# Fitting a minibinder to a Bdellovibrio B box protein

How can a small protein grip a surface where acidic side chains, arginines and hydrophobic groups lie side by side? Burying a charge costs it its water, while nonpolar groups need partners of matching shape. This is the problem posed by our target, a B box-type domain-containing protein from Bdellovibrio.

Target sequence: MSSTCCVCQKPKATLQCGCCKEAVCKNCAQFLEEGRFSFMTKVPELLSFGAYCTPCFDFKVMPEVEAYDADLEAARNIAVFFKDQSKETRNFKRTEKAFKVVDCEDREETLLRLAFFAVQAKFNAIIDVEITSKKVRNGAYQTHLWSGTAIPTNYTSRR

Starting 90-residue binder: NIEELELRIEFVEKEIKKALKDREEAIAEIARGQREGRLEEIVTMRLGNGPIAKIKVKNMKKAKFAFRRRLRFLRKALRRLRERLEAALQ

Structure prediction before any mutation:
């Protein structure tokens, strides 16, 4: 039948927490939407489970969710300099290999993905940004696929 | 595993309802600001499939675009979960 829920102690547990493997009932289980961390190239196993008990979610999972969300927010606010702004960045370091993203749905996603990679790599700016699109034909209709490149760097004050 | 999938589907369905409600609230805030002569409004929305943020928005078209992306993501996630449930029921 049902096991004892590790949270509420009632004999209603039909789920298993992916973290601690304890039984948890539907009222005490927590979930993440699939694809929540789509900007990560590899999603940590901790964030990949189907269900969580409340203690594991609050103590282990939520800190990682908050860190990911903070990196996305930092990415949204990163300093961005496009290729045609080369005069403004002539003194910036260009020692890092350029990031490249392909097959994005729109320009804004492309830019955000480049910025996210930079934030993950602990940079505060992307320079020489180029974003392009190409038409892709599927029978009677066309769509656009977006690509971009950017060099990550640190934007420092001159003082 | 079937019950887990069903509950995850319910969770995503609730997120879709919340996103639609958030969109309605954002549109209302922008309309109120325009009637009051404000050029920009700060609205709460989820960025793509990421964090909830307060975003300065000048017009309704830009707000609708942001929510369109969120809804597209959630509907894709829902479709994938439903496909997994169908496979598990075979």

All structures and binding effects here are computed predictions, not experimental measurements. Each mutant is built on and compared with the running best, initially the starting binder. Residues belong to the binder unless marked as the target's.

## 1. p.Glu4Trp and p.Phe73His

Glu4, in the first helix, rests against target Gly50; Phe73, in the second, meets target Glu33 and Gly35. Do these substitutions make the binder less effective?

Yes, far less, the model predicts. No reliable binding arrangement emerges, so contacts cannot tell us which substitution matters.

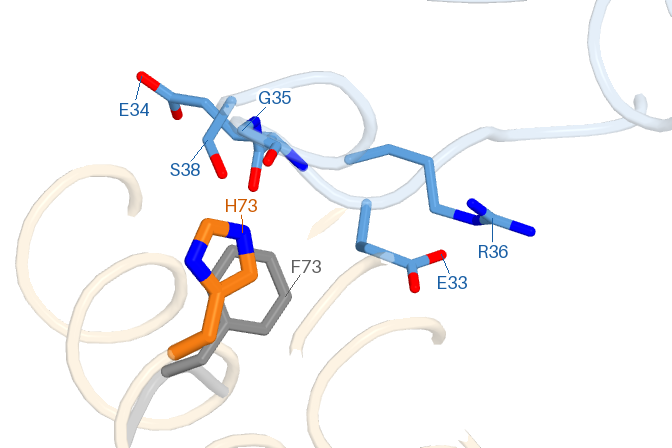
p.Phe73His overlaid on the earlier pose near target Glu33 and Gly35, with the old side chain gray, the new orange and target residues blue. These views use one predicted model apiece and draw its polar contacts as dashes; the text follows the consensus of the predictions, so the two can differ.

## 2. p.Arg8Pro and p.Phe11Tyr

In the first helix, Arg8 touches target Phe31 and Gly50, and Phe11 covers target Phe31, Leu32 and Glu33. Does this pair loosen the binder's hold?

Yes, the predicted hold is greatly reduced, and the binder's placement becomes uncertain. Proline may disrupt the helix, though its effect is not isolated.

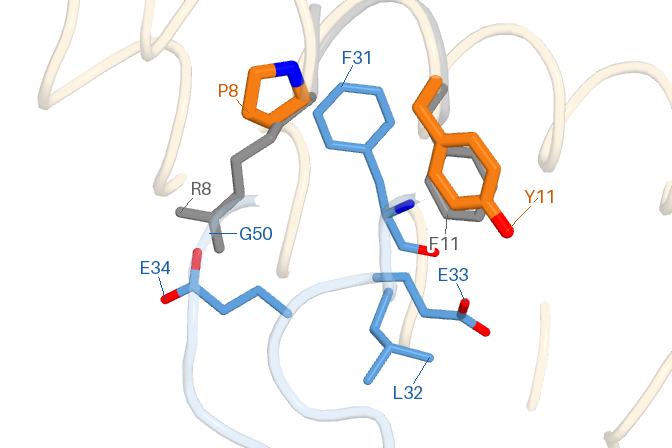
p.Arg8Pro and p.Phe11Tyr overlaid on the earlier pose, near target Phe31, Glu33 and Gly50.

## 3. p.Phe11Leu and p.Arg69Gly

Phe11 lies on the target's Phe31 loop, while second-helix Arg69 forms salt bridges with target Asp106 and Glu109. Could these substitutions weaken the interaction?

Yes, severe weakening is expected, with no dependable pose. Glycine removes a contacting side chain and may destabilize the helix.

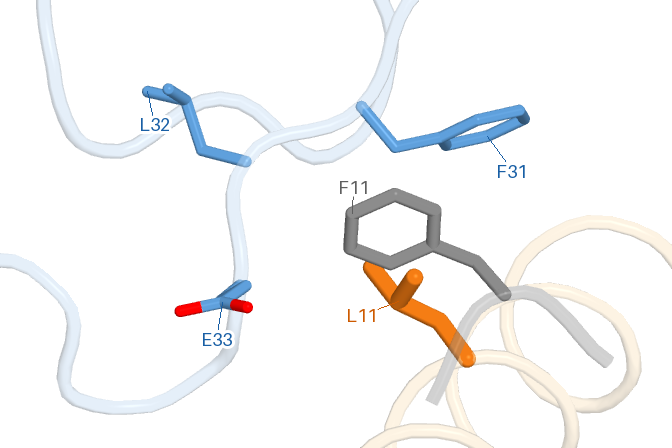
p.Phe11Leu beside target Phe31, Leu32 and Glu33.

## 4. p.Arg69Tyr and p.Ala77Arg

Arg69 pairs with target Asp106 and Glu109; Ala77, further along the helix, touches target Glu34. What does replacing both do to affinity?

It sharply lowers predicted affinity. The complex cannot be modelled confidently; perhaps a rigid ring at 69 or a long chain at 77 fits poorly.

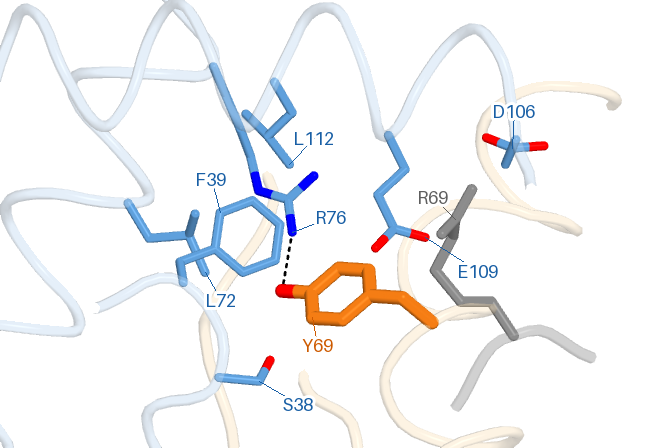
p.Arg69Tyr among target Phe39, Asp106, Glu109 and Leu112.

## 5. p.Phe11Ala and p.Ala66Val

Phe11 spans target Phe31 to Glu33, whereas second-helix Ala66 has no stable partner. Is this mutant less effective at binding?

No, it is predicted to be about equally effective, and is not kept. Ala11 just grazes target Phe31, and Val66 target Arg76. The ring seems dispensable here, although a new salt bridge from Arg72 to target Glu109 may compensate.

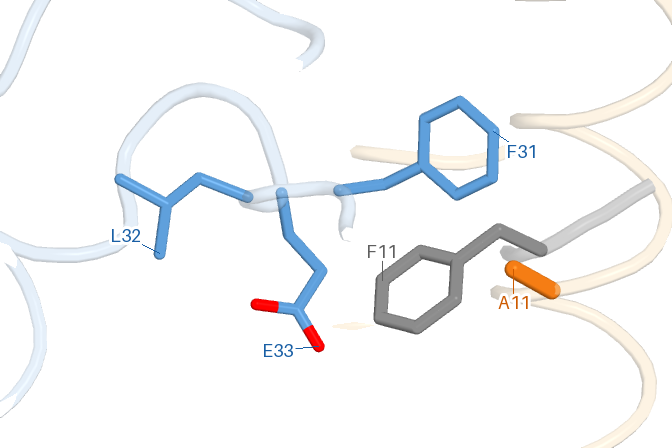
p.Phe11Ala beside target Phe31, Leu32 and Glu33.

## 6. p.Glu4Thr and p.Lys76Gly

Glu4 touches target Gly50, and second-helix Lys76 bridges to target Glu105. Do these substitutions reduce the hold?

Yes, the modelled hold drops steeply, leaving no convincing pose. A lost charge pair, a more flexible helix or the change at 4 could each contribute.

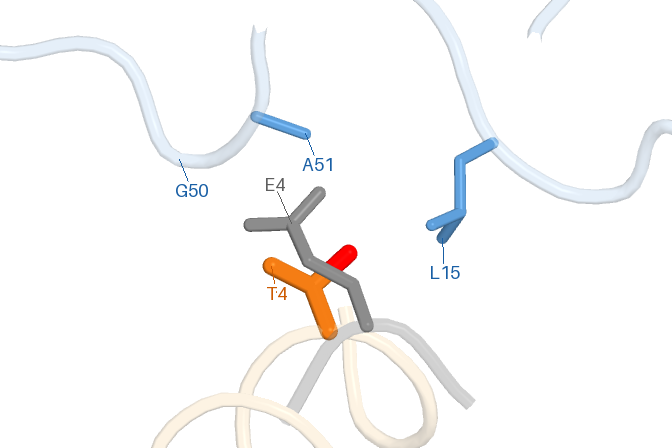
p.Glu4Thr near target Leu15, Gly50 and Ala51.

## 7. p.Glu4Arg and p.Leu47Gly

Glu4 sits by target Gly50, while Leu47, in the first strand, leans on target Arg76. Could this pair weaken the interaction?

Yes, greatly, according to the prediction, which finds no trustworthy placement. Reversing one charge and stripping the strand of a hydrophobic side chain are both plausible causes.

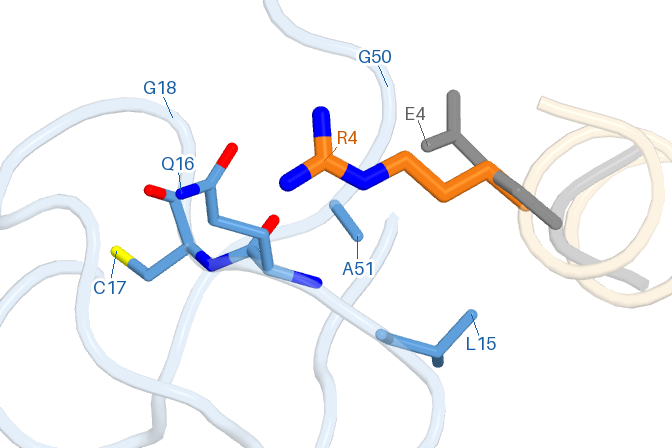
p.Glu4Arg overlaid on the earlier pose, near target Leu15 and Gly50.

## 8. p.Arg72Ser and p.Leu81Phe

In the second helix, Arg72 bridges to target Glu105 and Leu81 brushes target Glu34. What happens to affinity?

Computed affinity falls a long way. The binder shifts, Ser72 has no lasting contact, and Phe81 presses against target Glu34. Either the missing bridge or the added bulk may be responsible.

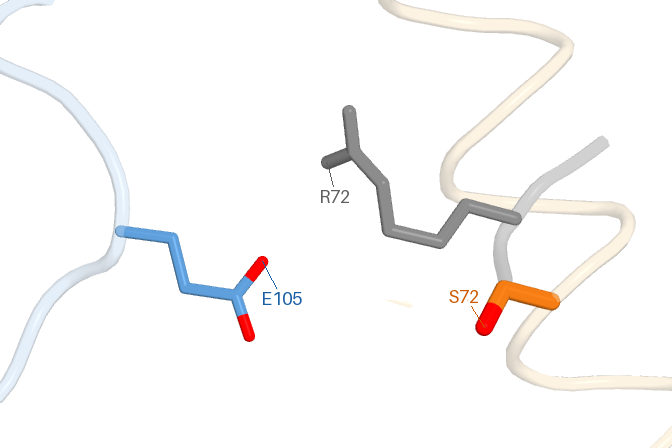
p.Arg72Ser with target Glu105.

## 9. p.Arg46Met and p.Arg72Val

First-strand Arg46 lies near the like-charged target Arg36, and Arg72 pairs with target Glu105. Does replacing both make the binder less effective?

No, predicted binding is about the same, so the start remains the running best. The pose moves, and neither new residue keeps a target contact. Relief of repulsion may offset the lost attraction.

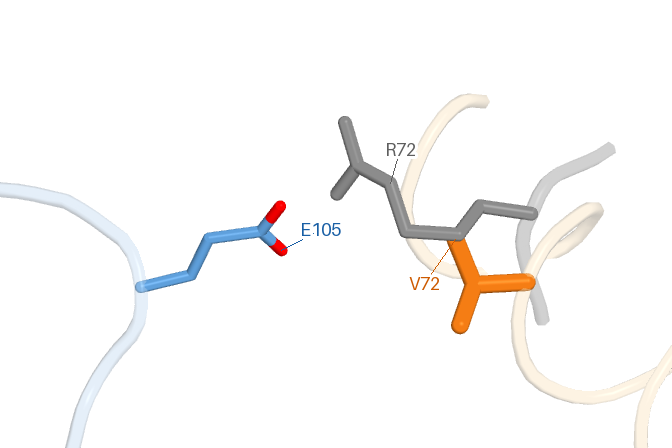
p.Arg72Val with target Glu105.

## 10. p.Lys54Arg and p.Arg69Leu

Lys54, in the second strand, has no regular partner; Arg69 bridges to target Asp106 and Glu109. Do these substitutions loosen the hold?

No, the predicted hold becomes much firmer, and this mutant becomes the running best. In a shifted pose, Leu69 nestles against target Phe39 and Glu109, Phe65 gains target Glu109 and Leu112, and Arg54 only skims target Glu73. Hydrophobic packing plausibly outweighs the lost salt bridges, though neither substitution is tested alone.

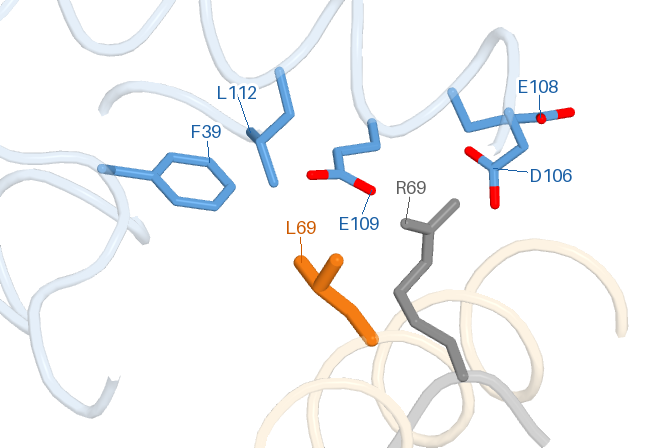
p.Arg69Leu among target Phe39, Glu109 and Leu112.

## 11. p.Glu15Asn and p.Ile55Val

First-helix Glu15 now lacks a consistent contact, while second-strand Ile55 rests on target Arg76. Could this pair weaken the interaction?

Unlikely; it is predicted to strengthen it, and both substitutions are carried forward. Asn15 lightly meets target Glu33, Val55 loses touch, and Pro51 settles against target Arg36 and Asp69. Removing a negative charge near target Glu33 may help, but so might the strand change.

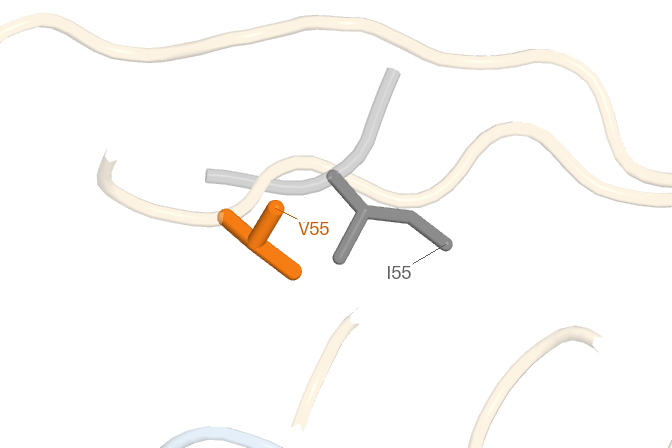
p.Ile55Val, with the old binder overlaid on the new pose and no target residue close enough to draw.

## 12. p.Ile52Met and p.Arg54Asn

In the second strand, Ile52 grazes target Glu73 and Arg76, and Arg54's backbone hydrogen-bonds to that glutamate. What do these substitutions do to affinity?

They leave predicted affinity essentially unchanged, and the running best stands. Met52 stays peripheral, while Asn54 adds a hydrogen bond to target Glu73 that may merely replace one with water.

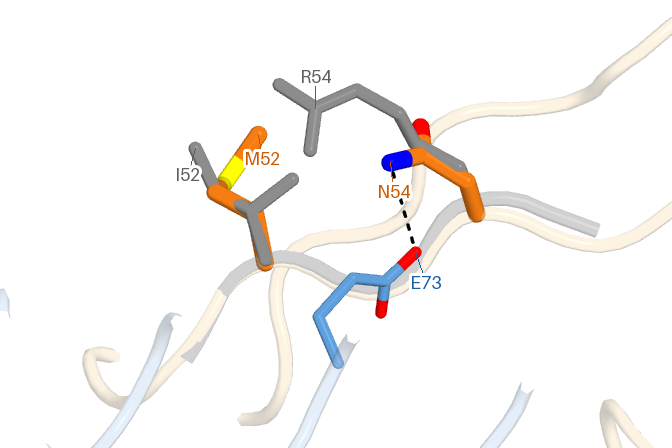
p.Ile52Met and p.Arg54Asn beside target Glu73.

## 13. p.Glu4Lys and p.Phe11Ala

Glu4 now lies against target Leu15, and Phe11 still covers the target's Phe31 loop. Is this mutant a less effective binder?

Yes, far less in the model. Neither new residue holds a contact, and Arg8 leaves target Phe31 and Gly50 for target Glu34. Because mutant 5 tolerates Ala11, suspicion falls on Lys4, although the background differs.

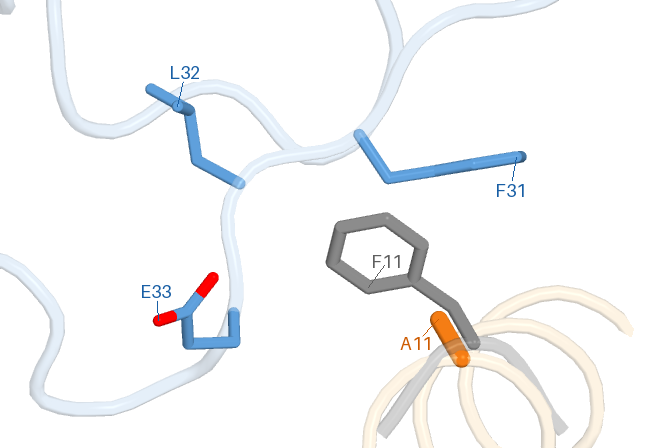
p.Phe11Ala with target Phe31, Leu32 and Glu33.

## 14. p.Ile52Val and p.Phe73Arg

Ile52 brushes target Glu73 and Arg76, while Phe73 now rests on target Phe39. Does this pair reduce the hold?

Yes, the expected hold is reduced. Val52 loses contact; Arg73 bridges to target Glu33 but approaches the positive target Arg36. Repulsion and lost aromatic packing may outweigh the new bridge.

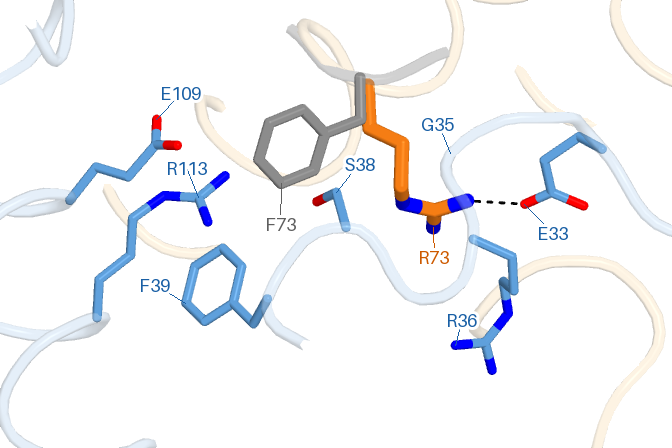
p.Phe73Arg among target Glu33, Arg36 and Phe39.

## 15. p.Ile52Val and p.Ala53Val

Strand neighbors Ile52 and Ala53 both skim target Glu73 and Arg76. Could two valines weaken the interaction?

Unlikely; predicted binding stays similar, and the pair is not kept. Val52 grazes target Glu73 and Val53 leans on target Arg76, without evident benefit. Tolerance of Val52 here points to Arg73 as the previous mutant's likelier problem.

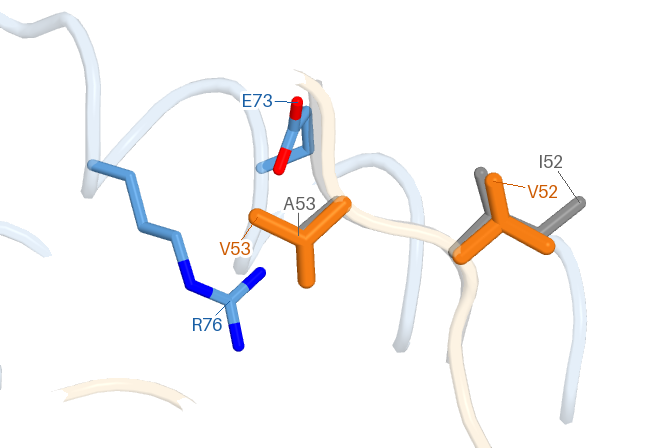
p.Ile52Val and p.Ala53Val near target Glu73 and Arg76.

## 16. p.Phe65Tyr and p.Phe73Ala

On the second helix, Phe65 lies across target Glu108, Glu109 and Leu112, and Phe73 meets target Phe39. What does this pair do to affinity?

It lowers computed affinity greatly. The binder shifts, and Tyr65 hydrogen-bonds to the target backbone at Glu108 and Glu109 but leaves target Leu112. Neither Ala73 nor Leu69 packs against target Phe39, suggesting that polar bonds cannot repay the lost hydrophobic contact.

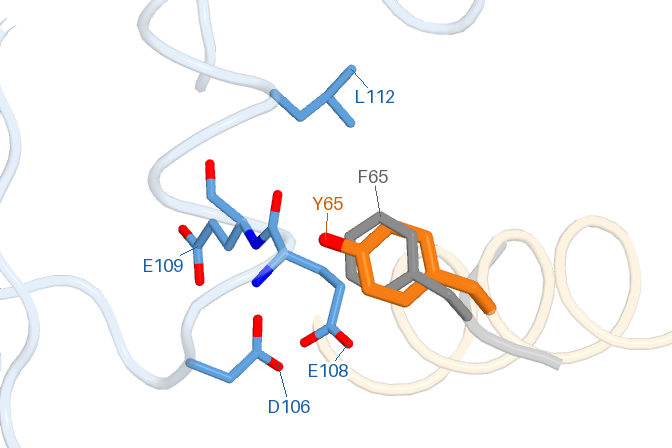
p.Phe65Tyr beside target Glu108, Glu109 and Leu112.

## 17. p.Arg8Leu and p.Phe11Val

Arg8 touches target Phe31 and Gly50, and Phe11 spans target Phe31 to Glu33. Do these substitutions make the binder less effective?

No, it is modelled as about equally effective, and the running best stays. Leu8 keeps the same partners and Val11 retains target Phe31, so nonpolar contact seems to matter more here than charge or aromaticity.

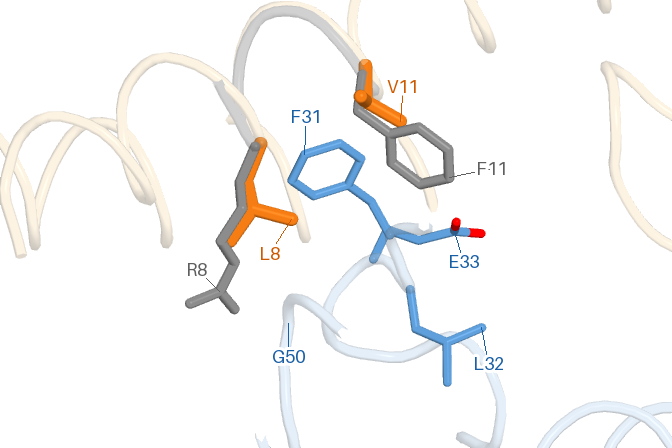
p.Arg8Leu and p.Phe11Val near target Phe31, Glu33 and Gly50.

## What this target wants from a binder

The best design overall is mutant 11, predicted to bind far better than the start. It carries p.Glu15Asn, p.Lys54Arg, p.Ile55Val and p.Arg69Leu.

Final sequence: NIEELELRIEFVEKNIKKALKDREEAIAEIARGQREGRLEEIVTMRLGNGPIARVKVKNMKKAKFAFRLRLRFLRKALRRLRERLEAALQ

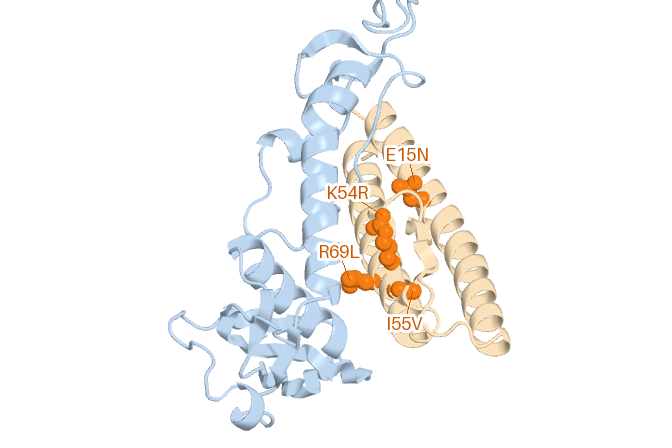
The final complex, with the target pale blue, the binder pale orange and side chains that differ from the start as orange spheres.

The predictions favor a hydrophobic center on the second helix: Phe65 against target Leu112, with Leu69 and Phe73 against target Phe39. Around it, Arg68, Arg72 and Lys76 pair with the target's acidic stretch from Glu105 to Glu109, while Arg70 and Arg84 meet target Glu33 and Glu34.

On the first helix, they favor keeping Glu4 by target Leu15, with nonpolar surface at 7, 8 and 11 facing target Phe31. Smaller aliphatic side chains can serve at 8 and 11, and a neutral residue may suit 15. Strand positions 52 to 54 accept some variety.

Because substitutions come in pairs, the cautions are inferences: the predictions disfavor replacing Glu4 or Phe73, putting tyrosine at 69, and placing proline or glycine at contacting positions in helices or strands.